User: The target is a sensor histidine kinase from Brachyspira, possibly a single domain of it.

Target sequence: MLIILTKNSFFIIEKPVRIYKASINGTLIKNYNLIIEDDQRHKFFILSSDCLDTIDRGYITICDRIKWNIKSKSPDPFIDFTNYEEGKQ

Starting nanobody binder, numbered sequentially: QVQLQESGGGLVQAGGSLRLSCAASGTTFDAVFSGWYRQAPGKERELVAGIFSDGRLYYADSVKSRFTISRDNAKNTVYLQMNSLKPEDTAVYYCAASFRGNPRYHYWGQGTQVTVSS

Here is the predicted structure of the unmutated complex.
Amino acid sequence: MLIILTKNSFFIIEKPVRIYKASINGTLIKNYNLIIEDDQRHKFFILSSDCLDTIDRGYITICDRIKWNIKSKSPDPFIDFTNYEEGKQ
Amino acid sequence: QVQLQESGGGLVQAGGSLRLSCAASGTTFDAVFSGWYRQAPGKERELVAGIFSDGRLYYADSVKSRFTISRDNAKNTVYLQMNSLKPEDTAVYYCAASFRGNPRYHYWGQGTQVTVSS
Repeated sequence: MLIILTKNSFFIIEKPVRIYKASINGTLIKNYNLIIEDDQRHKFFILSSDCLDTIDRGYITICDRIKWNIKSKSPDPFIDFTNYEEGKQ
Repeated sequence: QVQLQESGGGLVQAGGSLRLSCAASGTTFDAVFSGWYRQAPGKERELVAGIFSDGRLYYADSVKSRFTISRDNAKNTVYLQMNSLKPEDTAVYYCAASFRGNPRYHYWGQGTQVTVSS
């Protein structure tokens, strides 16, 4: 389980199976999304930014937390992205 | 049918206190997350305080030590005790929750106005 807080929302993802980055625009690279998919094919749009570095940092944070939680005796579902509001270039 | 109802907002002078309440109906208040957001005019909504199912508490830096979130399971109610209020705390305060039966779905209250005059 992951509990992810952003400035404007919260996400509760019981069984995340896939984390990926995607462009929103098919013709113009305007924004990037950080997306988590669960075991029931629900998609959670966690962050949106025109700055790929912001999305890359969020991606690494989530992947590292999942790796930690799989191996840890004290897993921590909490991820705080409330400071990601300004993910503009 | 789950509903969240805020109460306890109002007008108060700087340095004063208010206690907000959020009552849940239509479910046992067994939330994975419950908390308070606020939105000031012309600003984005921001997370103020939260309680997680494991008992962890969250507070925004701007309200630490002044605000206290708590829950009364017998009353299906979440409280926000707001002390030492400042004009910068003026906003509409929203209760929000997600529950174990469908934790993806976010329930929101209608909001209660808090106005802090100097």

Reply: Every structure and binding effect discussed here is computed rather than measured.

User: Suppose S98N is introduced into the binder's CDR3. What happens to binding?

Reply: It is predicted to weaken. S98 rests against the target's F10, whereas the asparagine variant cannot be placed reliably on the target. A larger polar group may fit poorly beside that aromatic ring.

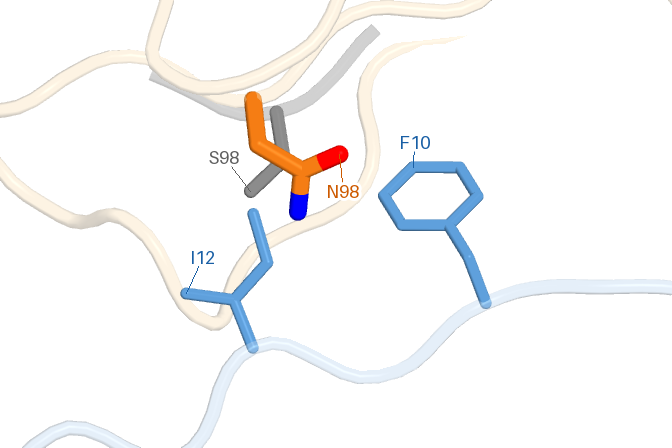
S98N near target F10 and I12, with the old side chain gray, the new one orange and target residues blue. Here and below, any dashes link polar atoms that lie close in one sampled model; a bond that most other predictions lack is treated as absent in the text.

User: Would S98I with R104I, both in CDR3, bind any differently from the template, our best design so far?

Reply: Yes, more weakly, by prediction. The template's R104 hydrogen-bonds to target H42 and lies against H42 and F44. Isoleucine's side chain cannot form that bond, and at 98 it may crowd target F10. The pose is uncertain, and either substitution could be responsible.

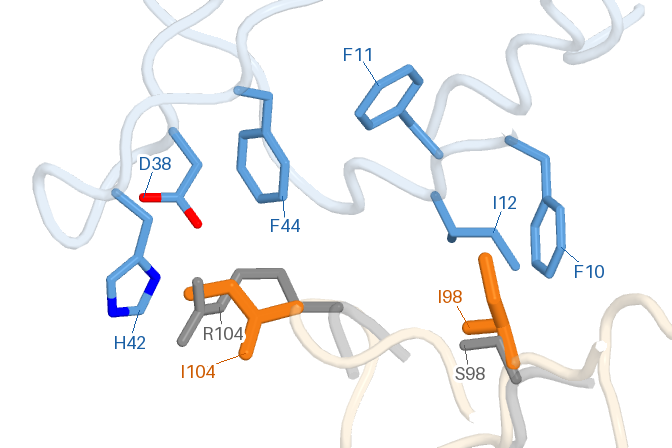
S98I and R104I with target F10, I12, H42 and F44.

User: Would you expect L57T in CDR2 with P103L in CDR3 to destabilise the complex?

Reply: No, predicted stability stays about the same, and the template is unchanged. Position 57 has no lasting target contact either way, and leucine at 103 meets target I12 and E14 as proline does.

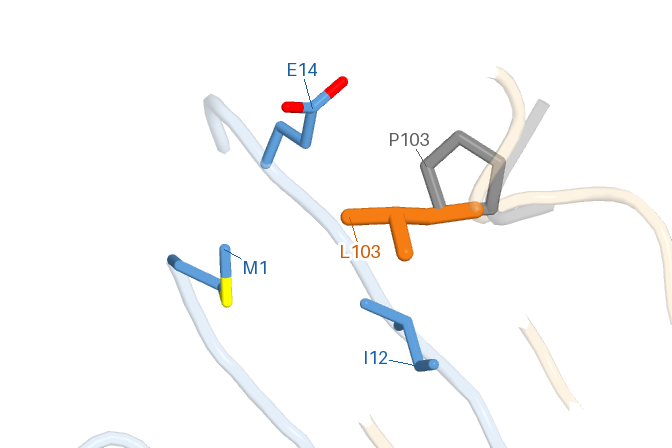
P103L with target I12 and E14.

User: Is binding stronger or weaker with S98T?

Reply: Weaker, in the prediction. Threonine keeps serine's hydroxyl and adds only a methyl, yet the pose becomes uncertain. That suggests little spare room beside target F10.

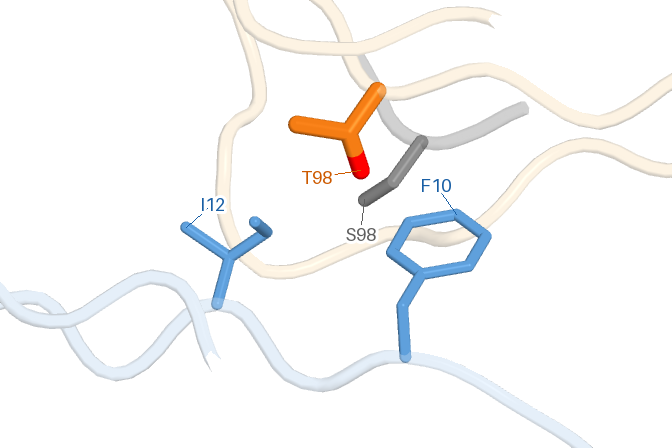
S98T with target F10 and I12.

User: Suppose the next step brings F52L in CDR2 and G101S in CDR3. What happens?

Reply: Predicted binding improves, and this becomes the template. F52 touches target I3, L5 and F78, while leucine touches only F78. Position 101 makes no persistent contact before or after. The contacts don't explain the gain, and neither substitution can be credited alone.

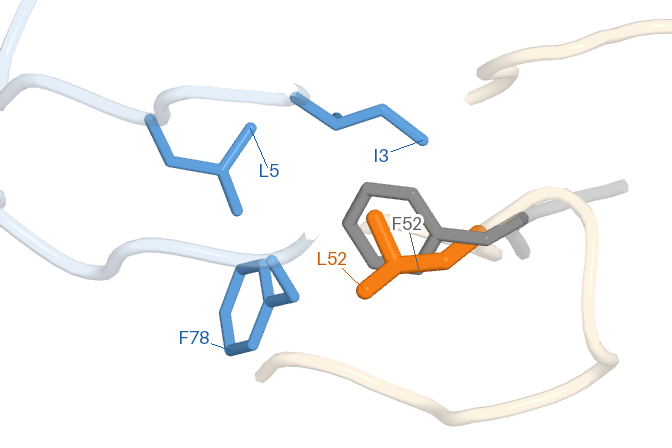
F52L with target I3, L5 and F78.

User: Would R56Y in CDR2 with R104K change binding?

Reply: Yes, it is predicted to be far weaker, with no dependable pose. R56 forms a salt bridge with target D76 and leans on F78, and neutral tyrosine cannot supply that charge. Lysine stays positive but lacks the flat guanidinium group that R104 can offer target H42 and F44. Both losses may matter.

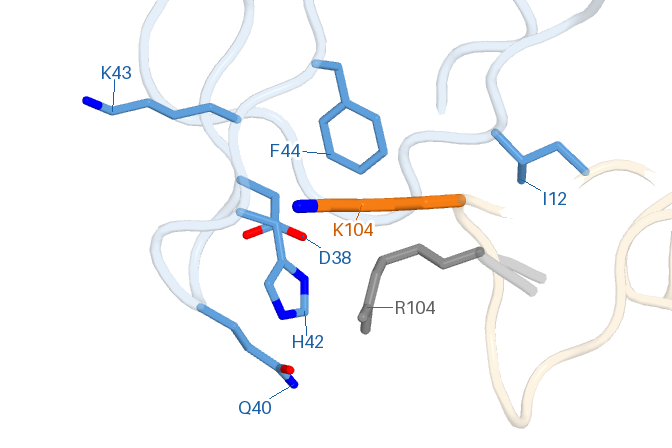
R104K with target H42 and F44.

User: Would you expect L52Q to destabilise the complex?

Reply: Yes, the complex is predicted to be less stable. L52 lies against target F78, but the glutamine variant's placement is unclear. A polar amide probably suits that hydrophobic surface less well than leucine.

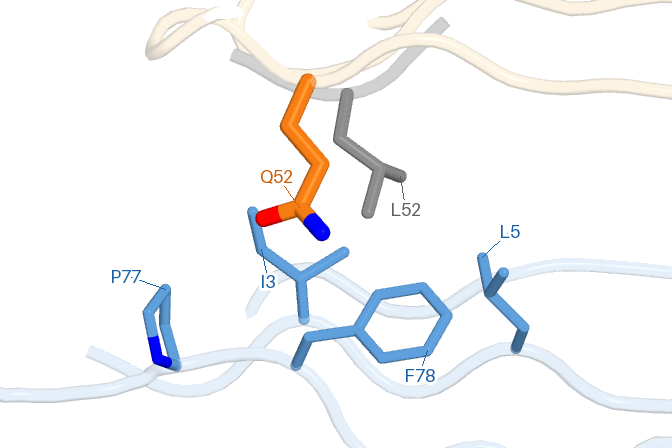
L52Q with target I3, L5 and F78.

User: Stronger or weaker for R104G?

Reply: Weaker, as modelled. Glycine gives up the hydrogen bond to target H42 and the contacts with H42 and F44, merely grazing I12. The binder's H106 gains contact with target F11, apparently too little to replace the arginine.

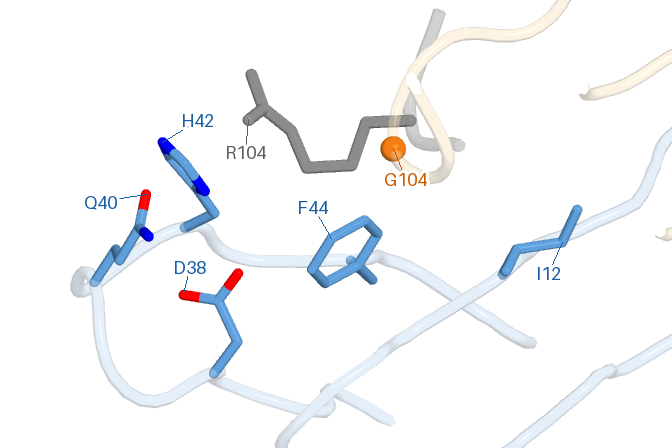
R104G with target I12, H42 and F44.

User: Suppose F33Y in CDR1 is combined with R104K. What happens?

Reply: Binding is expected to weaken. Tyrosine keeps phenylalanine's contacts with target L5 and F10. Lysine still touches target H42 but loses the hydrogen bond and the F44 contact. This hints that charge alone is insufficient at 104, though tyrosine's added hydroxyl could also cost something.

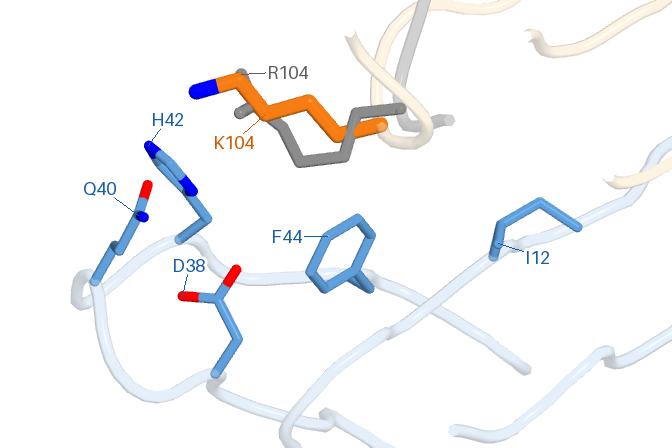
R104K with target H42 and F44.

User: Would S98D bind any differently from the template?

Reply: Yes, it is predicted to bind far more weakly, and its pose is unresolved. Aspartate is larger than serine and charged. Burying a carboxylate beside target F10 would mean shedding its water, a plausible reason for so large a drop.

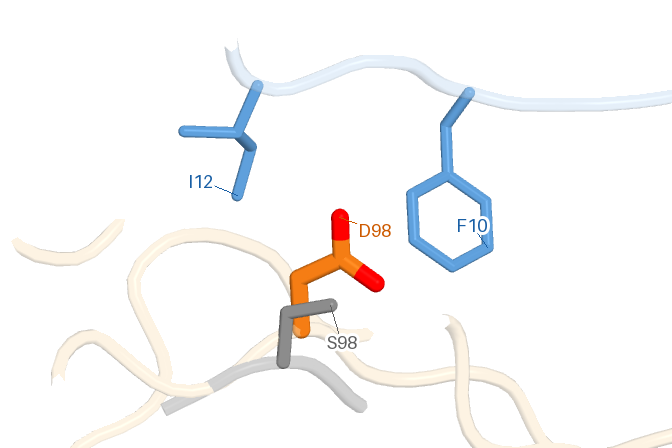
S98D with target F10 and I12.

User: Would you expect S98A with H106N, both in CDR3, to destabilise the complex?

Reply: No, it is predicted to be stabilised, and the pair joins the template. A98 only brushes target F10 and I12. N106 keeps contact with F10 but lacks histidine's hydrogen bond to its backbone, while the binder's framework W108 now reaches that ring. Smaller side chains may let the binder settle around F10, though their separate effects are unknown.

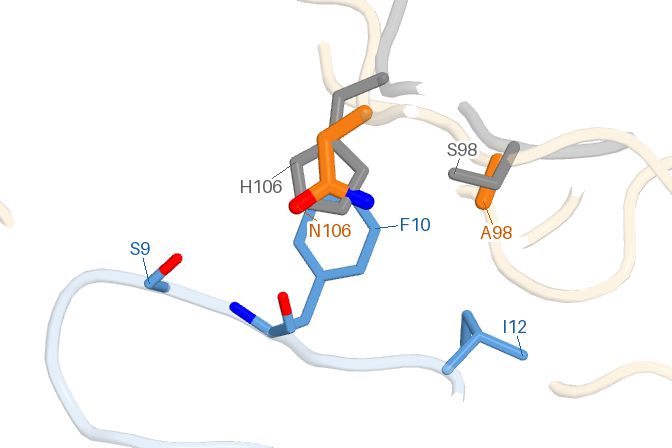
S98A and H106N with target S9, F10 and I12.

User: For Y58N in CDR2, is the word stronger or weaker?

Reply: Stronger, by prediction, so it is carried forward. Y58 touches target L5 and T82 and hydrogen-bonds to T82. Asparagine keeps L5 and bonds to D80 instead, while the binder's L47 loses its L5 contact. The short amide's pairing with an acidic partner may account for the gain.

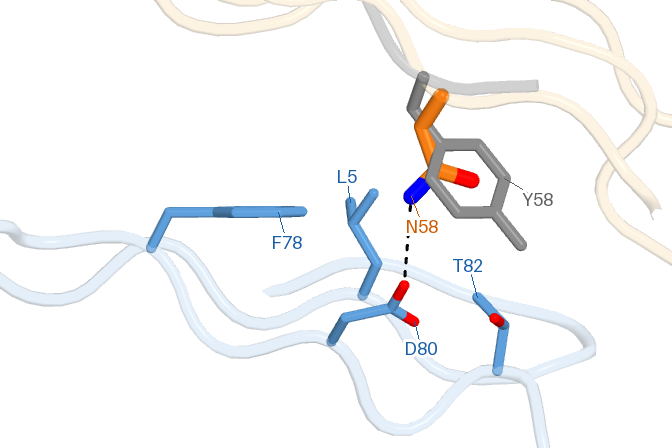
Y58N with target L5, D80 and T82.

User: Suppose the next step is G50P in CDR2. What happens?

Reply: Predicted binding falls sharply. Glycine has no regular target contact, whereas proline touches target L5. The binder's L47 regains L5 as N58 loses it. Proline restricts the backbone and removes its amide hydrogen, so it may distort this part of the binder despite the added contacts.

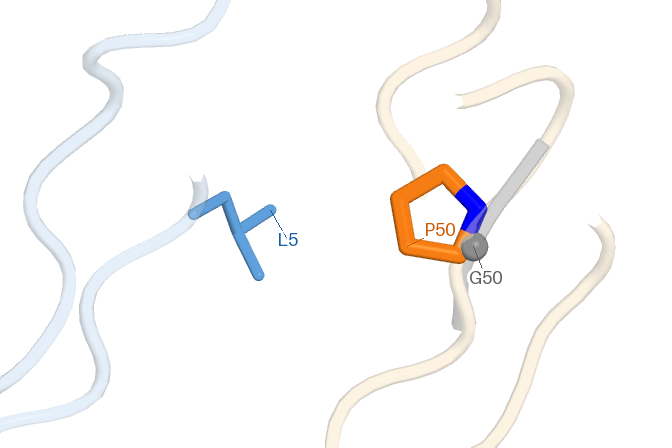
G50P with target L5.

User: Would L52A with N106G change binding?

Reply: Yes, it is computed to be much weaker. Alanine still touches target F78, and glycine only skims F10. New contacts from binder L47 to target T82 and binder A98 to target I12 don't compensate. Both substitutions plausibly leave an aromatic ring less well covered.

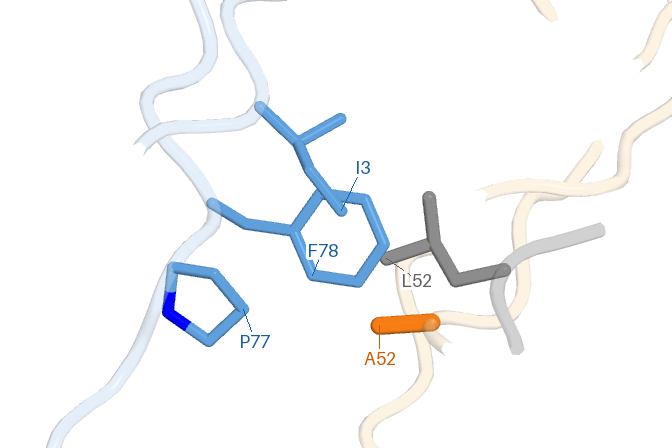
L52A with target I3, P77 and F78.

User: Would you expect F33M with P103L to destabilise the complex?

Reply: Yes, the predicted loss is large. Methionine retains target L5 and F10, leucine retains I12 and E14, and binder N106 even gains a hydrogen bond to the F10 backbone, so the contacts don't explain it. Since P103L appears tolerated alongside L57T on an earlier template, losing the ring at 33 is the likelier cause, though unproven.

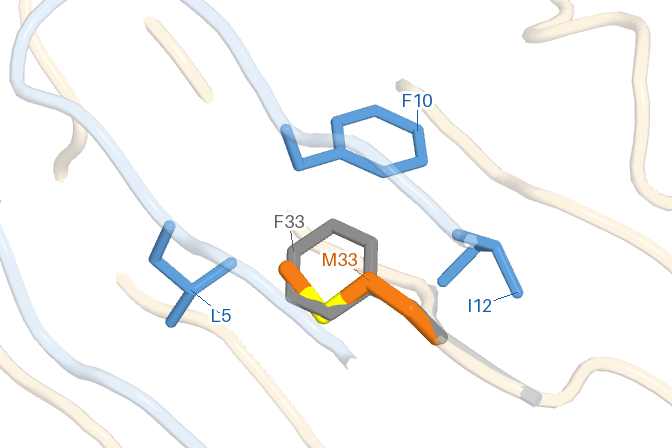
F33M with target L5, F10 and I12.

User: Stronger or weaker for F33I with R104G?

Reply: Far weaker, in the prediction. Isoleucine still meets target L5 and F10, but glycine loses H42 and only grazes I12 and F44. Binder W108 leaves target F10, while binder Y37 gains a hydrogen bond to the target's T6 backbone and contact with K7, and binder L47 regains L5. R104G is unfavourable alone on an earlier template, and a branched chain replacing the flat ring at 33 may add to the cost.

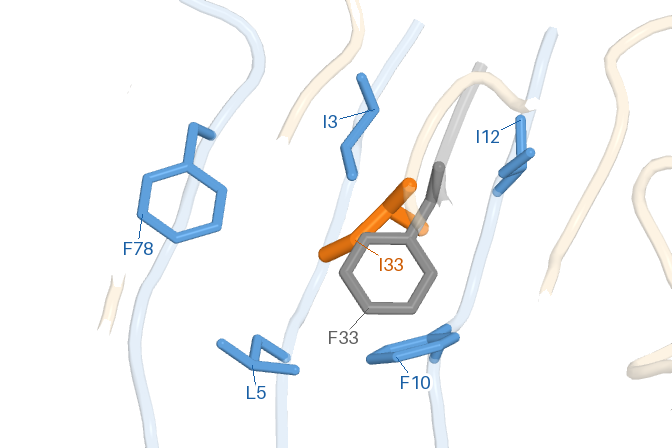
F33I with target L5, F10 and I12.

User: Which design is best overall?

Reply: The one carrying F52L, Y58N, S98A, G101S and H106N. It is predicted to bind far better than the start, with moderate confidence in the modelled interface.

Its sequence: QVQLQESGGGLVQAGGSLRLSCAASGTTFDAVFSGWYRQAPGKERELVAGILSDGRLNYADSVKSRFTISRDNAKNTVYLQMNSLKPEDTAVYYCAAAFRSNPRYNYWGQGTQVTVSS

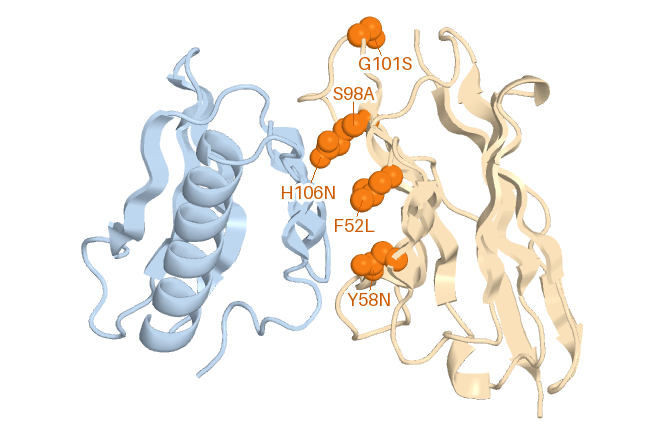
The final complex, with the target pale blue, the binder pale orange and side chains that differ from the start as orange spheres.

User: What does this target want from a binder?

Reply: The predictions favor close coverage of the hydrophobic strand residues L5, F10 and I12. Binder F33, Y37, A96, N106 and W108 surround target F10, while V32 and P103 meet I12. Framework Y37, R45 and L47 hydrogen-bond to the target backbone from K7 to S9, though no step varies them.

Around this core, they favor arginine at binder position 104 for target H42 and F44, and asparagine at 58 for D80. Leucine at 52 against target F78, arginine at 56 for D76, phenylalanine at 33 and asparagine at 106 also look preferable, although that evidence comes largely from paired substitutions. Position 98 appears to need something as small as alanine or serine.

They disfavor bulk or negative charge at 98, proline at 50, glutamine at 52, glycine at 104 and, less certainly, trimming 52 and 106 further. Extra contacts alone do not ensure better predicted binding.